The target is a MarR family winged helix-turn-helix transcriptional regulator from Eubacteriales.

Target sequence: MQLNDYIGFIFNNASRKLNQFAMSFFKPYDLTPEQAGVIRRLGEQEGISQKELSIRMVKDQTNITRLLDQLAKKKLVRRGPNKEDRRSFLAYLTESGKEMNEKIILIESEIMESVFKGLSEERITLWKEVLEEIAENINAHNNVSANNEMEE

Starting minibinder: MTTEELVERLEQLVDEILEIQPEPYQPNIDAVDAWGMAHDAYQGGLISEEEYNRQLRETIEALEEILAEAKAAQ

Modelled complex:
Amino acid sequence: MQLNDYIGFIFNNASRKLNQFAMSFFKPYDLTPEQAGVIRRLGEQEGISQKELSIRMVKDQTNITRLLDQLAKKKLVRRGPNKEDRRSFLAYLTESGKEMNEKIILIESEIMESVFKGLSEERITLWKEVLEEIAENINAHNNVSANNEMEE
Amino acid sequence: MTTEELVERLEQLVDEILEIQPEPYQPNIDAVDAWGMAHDAYQGGLISEEEYNRQLRETIEALEEILAEAKAAQ
């Protein structure tokens, strides 16, 4: 396999540039892209735990807790009891959080239109498929590694 | 106290606090989150049962203080 030695650098560099670009769009709303991501995930399914959010956002639970605390201070998120597991609370959008979620959907669309300007739909679809496959390969590797550690 | 007894005490405290304060506030959220993270670390083999129990006792102390404050405010 003779991949470009800089392919990991290209991924990381593009990710940082996208994040910086997105920050400028969310700044007028007093949000970070990470905070917007939490709101969006809760807009897709409310009443999920910090652990579930950490999985969906690929972030550790401490980071998710901090983001939820920040959003609660802004009155965009609230917590409620978890009848299934007393070791966690469930996160919900407030009414203001739901209104912000609708704004974030539009902001994300504007960001993506700028980022993908001049790219064909075919190339964008291929890019999505490649990234999904890479993520799946990483997940499969981690499952095998976890099982092998149990056997040692 | 055994791990099982500590967990039973914690479950009781969470229930009692929520009966008084159905919408949890930050100190309750912090204590419950710490318990959840300690539980995950214990289940994942990252900490011993002795260390888990120590963290459970700390959480019990925090929740007992929260419950006492909630009762005083009634």

All structures and binding effects described here are computed, not measured.

## Candidate 1: Glu11 and Val32

Glutamate 11 goes to tyrosine in the binder's first helix, and valine 32 to leucine in its second. Glu11 lies against the target's Arg86 and forms a salt bridge with it, while Val32 rests on the target's loop residues Arg87, Ser88 and Phe89.

Predicted binding is greatly reduced relative to the starting design, and no reliable binding mode emerges. The lost charge pair or crowding by leucine could be responsible, but the two cannot be separated here.

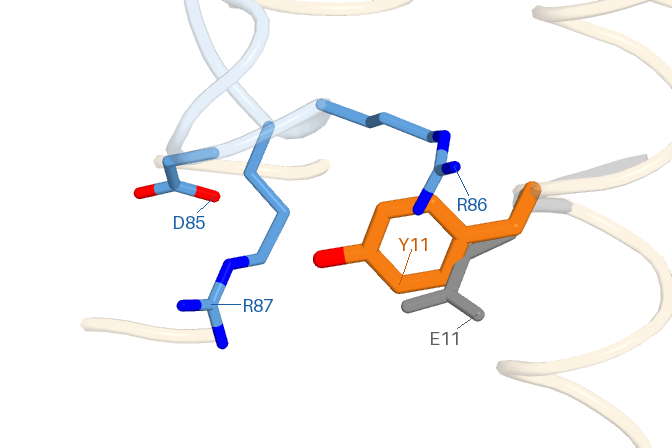
Glutamate 11 to tyrosine, overlaid on the earlier pose, with the old side chain in gray, the new one in orange and the target's Asp85, Arg86 and Arg87 in blue. These views use one predicted model apiece and draw its polar contacts as dashes; some don't hold up in repeat predictions, and the text doesn't count them.

## Candidate 2: Asp33

The mutation is aspartate 33 to threonine, in the binder's second helix. The aspartate hydrogen-bonds to the target's Gln50.

This is predicted to be beneficial, and it becomes the best design so far. Thr33 gives up the hydrogen bond and only grazes the target's Gln50 and Thr65, so the contacts do not explain the gain. Possibly a neutral side chain costs less to shield from water than a carboxylate.

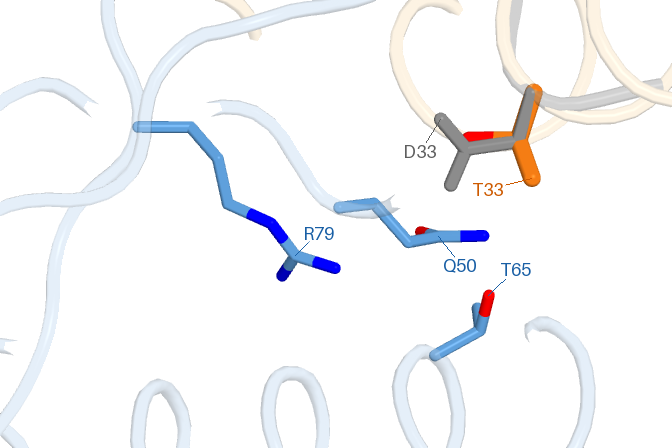
Aspartate 33 to threonine, with the target's Gln50, Thr65 and Arg79.

## Candidate 3: Val14 and Asn28

This candidate combines valine 14 to alanine with asparagine 28 to tyrosine. From the first helix, Val14 contacts the target's Arg86; from the second, Asn28 contacts its Phe89.

The pair is predicted to be strongly deleterious. Ala14 hardly reaches Arg86, and Tyr28 finds no lasting partner. The binder's Leu18, Pro24 and Val32 all lose Phe89, although Pro24 gains the target's Gly80 and binder Gln26 hydrogen-bonds to target Arg79. Looser packing around Phe89 is a likely cause, whichever mutation triggers it.

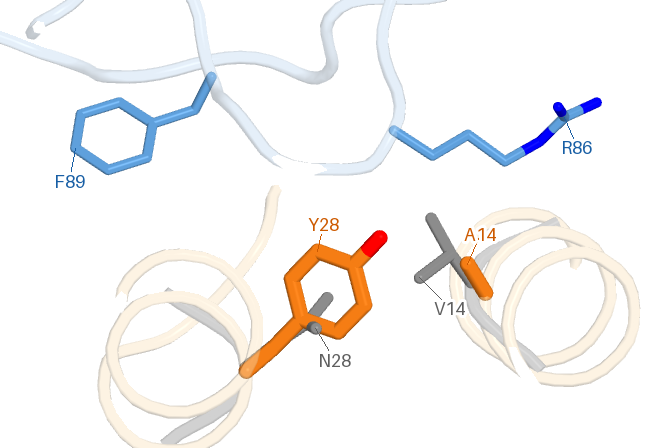
Valine 14 to alanine and asparagine 28 to tyrosine, with the target's Arg86 and Phe89.

## Candidate 4: Glu11 and Trp35

Here the binder takes glutamate 11 to proline and tryptophan 35 to phenylalanine. Glu11 leans on the target's Arg86, and Trp35, in the second helix, covers both Arg86 and Arg87.

Predicted binding is sharply reduced, and the binder cannot be placed with confidence. Proline may disturb the first helix, and phenylalanine offers the arginines less ring surface; either might be enough.

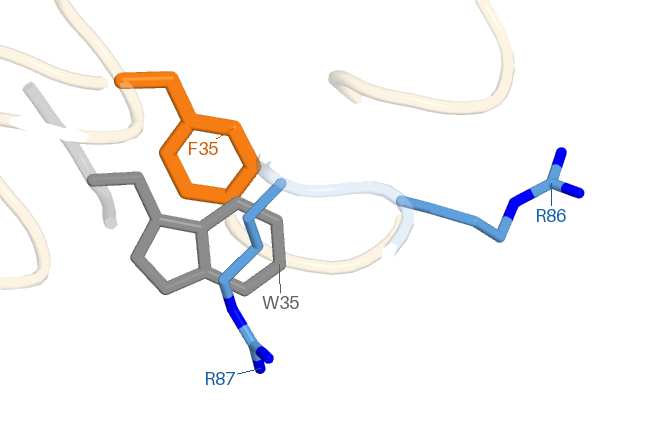
Tryptophan 35 to phenylalanine, beside the target's Arg86 and Arg87.

## Candidate 5: Gln26 and Gly36

Both mutations fall in the binder's second helix: glutamine 26 to arginine and glycine 36 to tyrosine. Gln26 hydrogen-bonds to the target's Asp69, and Gly36 just brushes its Arg87.

Together they are predicted to be highly deleterious, leaving no well-defined complex. There may be no room for a tyrosine so close to the target loop, though the arginine could also contribute.

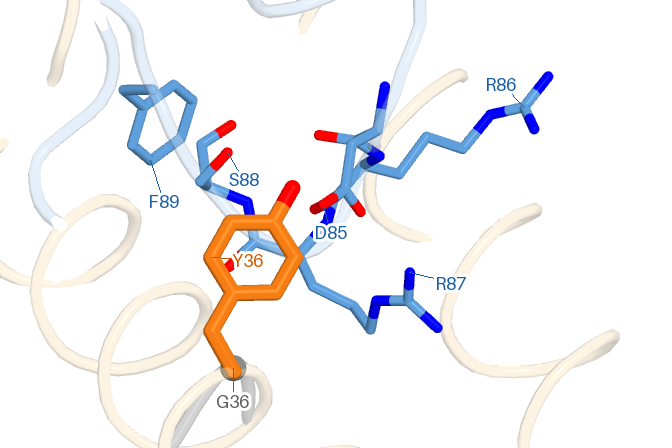
Glycine 36 to tyrosine, overlaid on the earlier pose, with target residues Asp85 through Phe89.

## Candidate 6: Asp40

Aspartate 40 goes to threonine, further along the binder's second helix. The aspartate makes a salt bridge with the target's Lys51 and a hydrogen bond to its Gln61.

Predicted binding is reduced. Thr40 keeps only glancing contact with these residues, probably because its short, uncharged side chain cannot take over the polar interactions of the carboxylate.

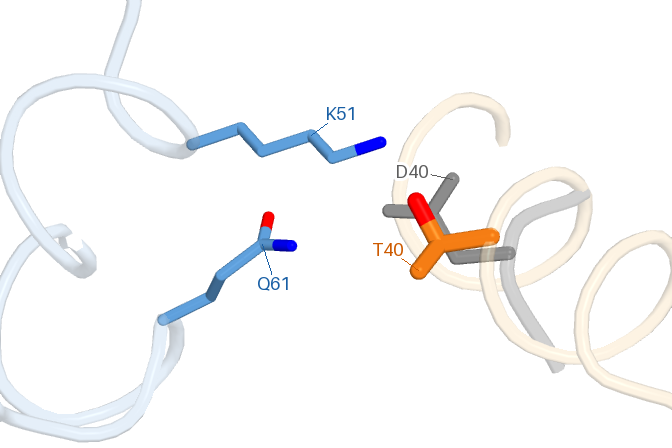
Aspartate 40 to threonine, with the target's Lys51 and Gln61.

## Candidate 7: His39

Next is histidine 39 to arginine in the binder's second helix. The histidine ring sits against the target's Arg87 and hydrogen-bonds to it.

The mutation is predicted to be strongly deleterious, and the binder's position becomes uncertain. A plausible reading is that the added positive charge is repelled by the target's Arg87 and neighboring Arg86.

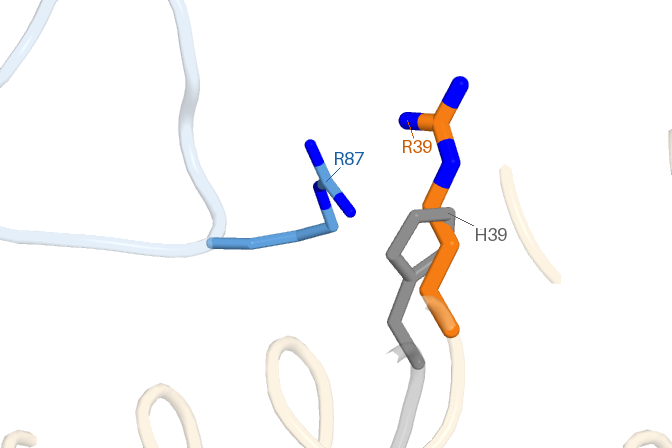
Histidine 39 to arginine, next to the target's Arg87.

## Candidate 8: Val32

Valine 32 goes to tyrosine, with no accompanying mutation. This binder valine nestles against Arg87, Ser88 and Phe89 of the target.

Predicted binding is far lower, with no convincing docked arrangement. The space that holds a valine is probably too tight for an aromatic ring, which would push the helix away from the loop.

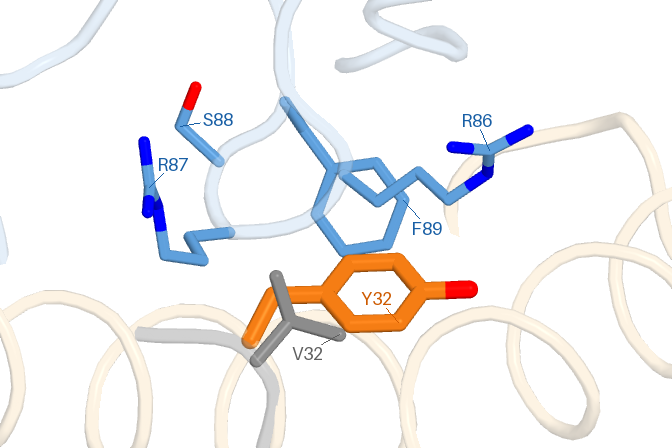
Valine 32 to tyrosine, overlaid on the earlier pose, with the target's Arg86, Arg87, Ser88 and Phe89.

## Candidate 9: Leu18

In the binder's first helix, leucine 18 goes to tyrosine. The leucine makes hydrophobic contact with the target's Pro81 and Phe89.

This is predicted to be deleterious. Tyr18 holds on to Pro81 but loses Phe89, and the binder's Asn28 comes off Phe89 as well. The larger, stiffer side chain may unsettle the packing around it.

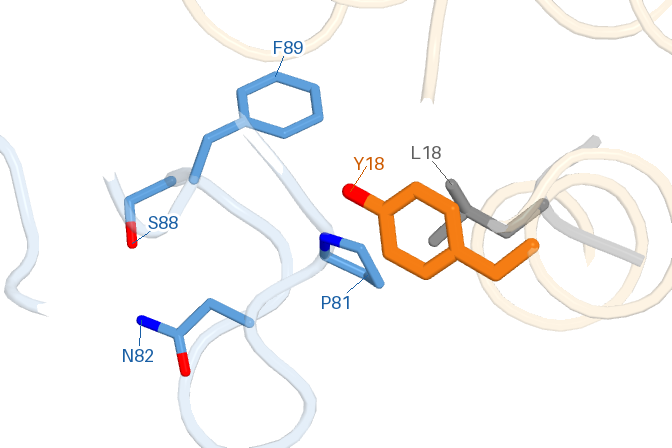
Leucine 18 to tyrosine, with the target's Pro81, Asn82, Ser88 and Phe89.

## Candidate 10: Met37

The mutation is methionine 37 to phenylalanine, in the binder's second helix. The methionine only skims Gln61 and Thr62 on a target helix.

Predicted binding is improved, and Phe37 joins Thr33 in the best design so far. The ring settles against Gln61. A flat, relatively rigid side chain probably covers this surface better than flexible methionine does.

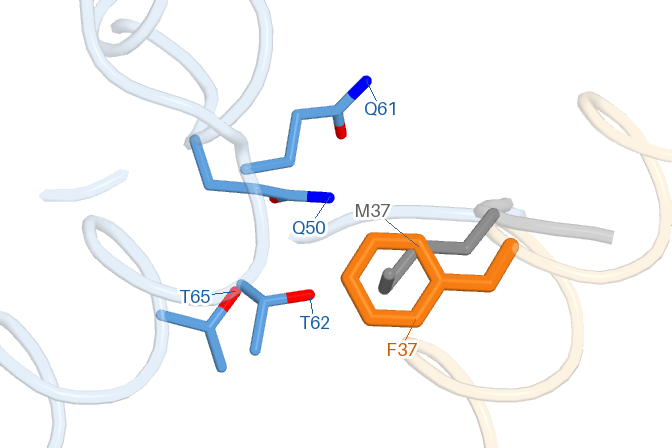
Methionine 37 to phenylalanine, with the target's Gln50, Gln61, Thr62 and Thr65.

## Candidate 11: Glu11 and Glu23

This candidate pairs glutamate 11 to serine with glutamate 23 to arginine. Glu11 lies along the target's Arg86 in a salt bridge, while Glu23, in the loop between the binder's first two helices, lightly touches the target's Arg78 and Arg79.

Predicted binding is greatly reduced, and the complex is no longer modelled reliably. Both mutations make the binder more positive near target arginines, so poorer charge complementarity is a reasonable suspect.

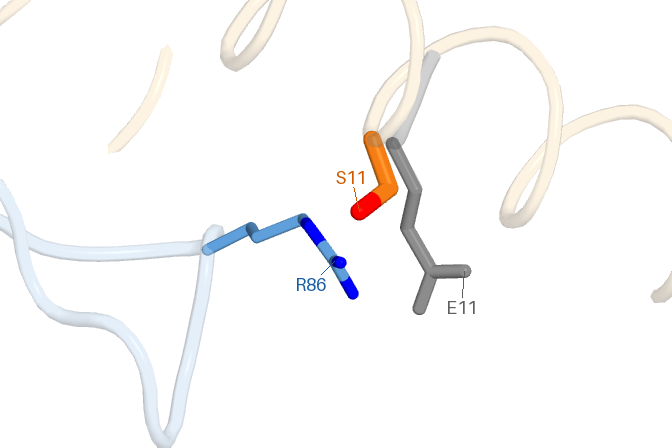
Glutamate 11 to serine, overlaid on the earlier pose, with the target's Arg86.

## Candidate 12: His39

Histidine 39 now goes to tyrosine. In the best design so far, this binder histidine rests on the target's Arg87 without the earlier hydrogen bond.

The mutation is predicted to be neutral, and histidine stays. Tyr39 rests on Arg87 too. Set beside the arginine result, this suggests that the position accepts a ring with little or no charge.

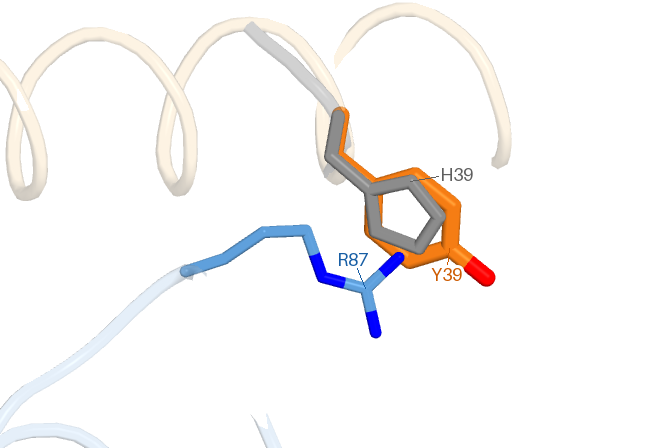
Histidine 39 to tyrosine, next to the target's Arg87.

## Candidate 13: Asp40

Aspartate 40 to threonine returns, now in a binder carrying Phe37. Asp40 still pairs with the target's Lys51 and hydrogen-bonds to its Gln61.

This time it is predicted to be strongly deleterious, with no dependable placement of the binder. The lost polar interactions are again the likely cause, but the contacts do not say why the penalty is larger.

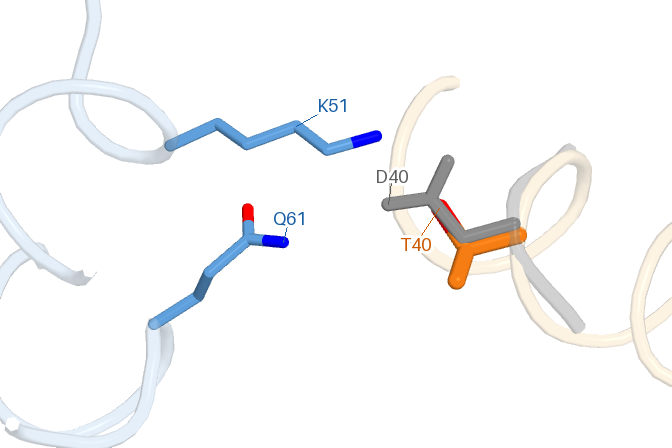
Aspartate 40 to threonine, overlaid on the earlier pose, with the target's Lys51 and Gln61.

## Candidate 14: Leu18 and Tyr25

Leucine 18 goes to alanine and tyrosine 25 to threonine. The binder's Leu18 touches the target's Pro81 and Phe89, whereas Tyr25, in the binder's loop, has no consistent contact with the target.

The pair is predicted to be beneficial, and both mutations enter the best design so far. Ala18 keeps Pro81 and loses Phe89, and Thr25 remains without a regular partner, so the contacts offer no explanation and neither mutation can be credited alone. Since Tyr18 also loses Phe89, its penalty may have more to do with bulk than with that contact.

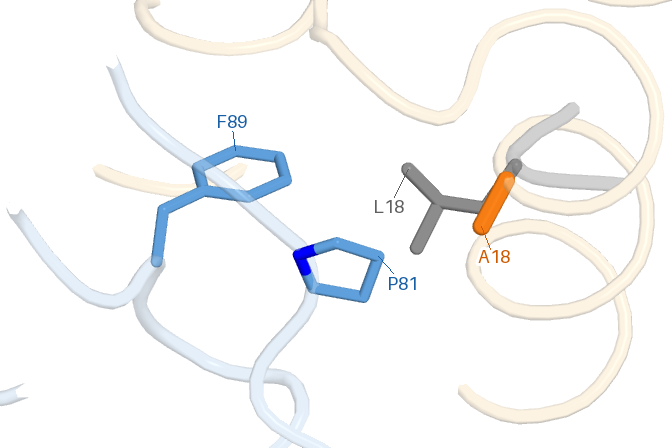
Leucine 18 to alanine, with the target's Pro81 and Phe89.

## Candidate 15: Pro22 and Gly36

The mutations are proline 22 to alanine in the binder's loop and glycine 36 to alanine in its second helix. Pro22 grazes the target's Arg79, Gly80 and Pro81, and Gly36 grazes its Arg87.

Predicted binding is reduced. Ala22 keeps the same faint contacts, while Ala36 presses on Arg87. Meanwhile binder Val32 loses target Ser88, and binder Asp40 loses its salt bridge to target Lys51. The added methyl at 36 may wedge the helix outward, although a loop loosened by the loss of proline is also possible.

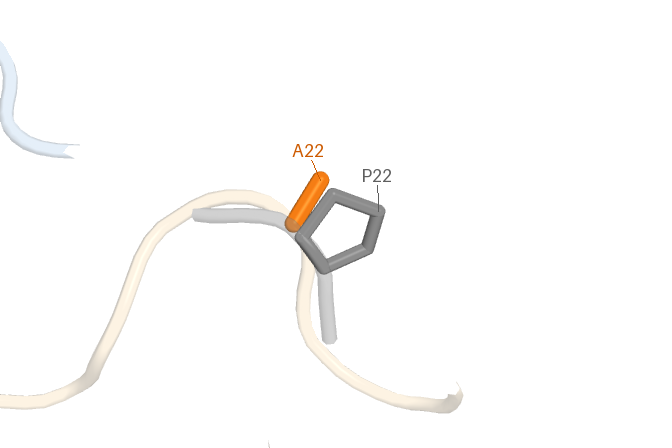
Proline 22 to alanine, with no target residue near enough to be drawn.

## Candidate 16: Ile29

Isoleucine 29 goes to arginine, early in the binder's second helix. The isoleucine lies across the target's Arg79 and Phe89.

The mutation is predicted to be deleterious. Arg29 retains that packing and gains a salt bridge to the target's Asp69, which also ceases to sit near the like-charged binder Asp30. However, the new positive charge lands close to Arg79. That repulsion, perhaps with the loss of a hydrophobic side chain, seems to outweigh the gains.

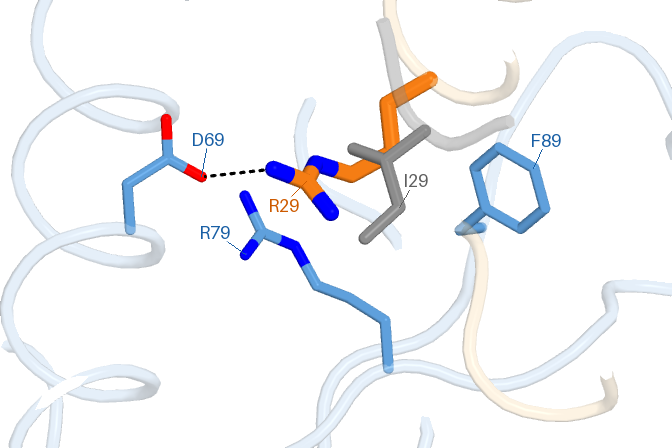
Isoleucine 29 to arginine, with the target's Asp69, Arg79 and Phe89.

## Candidate 17: Asp40

This candidate takes aspartate 40 to glutamine, replacing the binder carboxylate that engages the target's Lys51 and Gln61.

Predicted binding is essentially unchanged, so aspartate is retained. Gln40 loses the salt bridge but preserves the hydrogen bond to Gln61, and binder His39 regains a hydrogen bond to target Arg87. Given that threonine keeps neither of aspartate's interactions, reaching Gln61 may matter more than carrying a charge, though the His39 bond could be compensating.

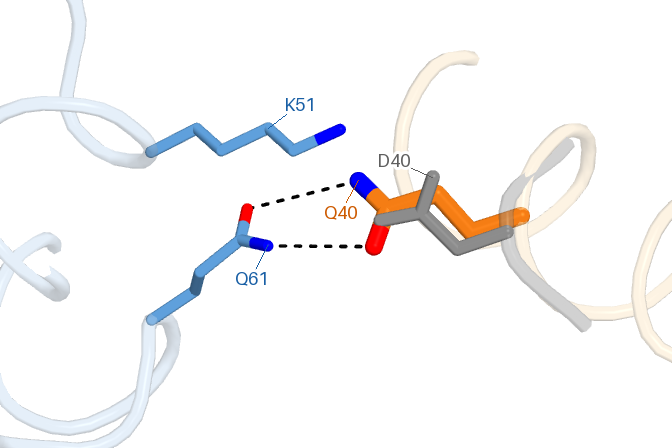
Aspartate 40 to glutamine, with the target's Lys51 and Gln61.

## Candidate 18: Val32

Valine 32 goes to glycine, at the point where the binder's second helix meets the target's Arg87, Ser88 and Phe89.

Predicted binding is severely reduced. Gly32 has only a trace of contact with Arg87, and binder Asp40 loses its salt bridge to target Lys51, although binder His39 gains a hydrogen bond to Arg87. Glycine probably leaves a gap and may weaken the helix. With tyrosine also disfavored, the site appears selective for size.

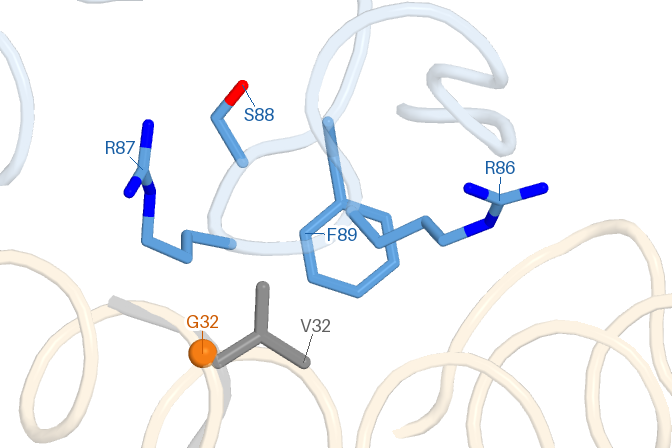
Valine 32 to glycine, with the target's Arg86, Arg87, Ser88 and Phe89.

## The final design

The best design overall is candidate 14, which carries leucine 18 to alanine, tyrosine 25 to threonine, aspartate 33 to threonine and methionine 37 to phenylalanine. Its predicted binding is greatly improved over the start, and its interface is modelled with confidence.

Final sequence: MTTEELVERLEQLVDEIAEIQPEPTQPNIDAVTAWGFAHDAYQGGLISEEEYNRQLRETIEALEEILAEAKAAQ

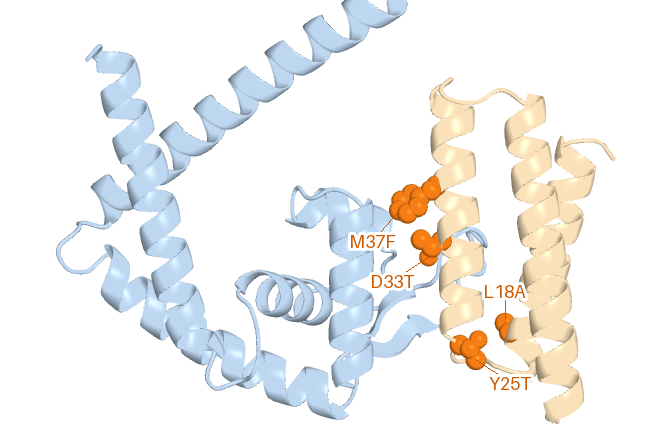
The whole final complex, with the target in pale blue, the binder in pale orange and the side chains that differ from the start as orange spheres.

## What this target wants from a binder

The predictions favor a close fit around the target's loop from Arg86 to Phe89. On the binder, that means a compact valine at 32, with neither an aromatic ring nor glycine in its place, a hydrophobic residue such as isoleucine at 29, and histidine or tyrosine at 39 against Arg87. Binder Pro24 and Asn28 complete the packing around Phe89.

The binder's Glu11, Val14, Asp15 and Trp35 surround target Arg86 with acidic and nonpolar groups. The predictions favor leaving these, and Gly36, as they are, though Asp15 is never mutated and the others change only in paired mutations.

Toward the target's helical region, they favor threonine at binder position 33, phenylalanine at 37, and aspartate or glutamine at 40 to hydrogen-bond with target Gln61. Alanine at 18 and threonine at 25 are favored as a pair. They disfavor tyrosine at 18, threonine at 40 and new positive charge near the target's arginines, even where it brings a salt bridge.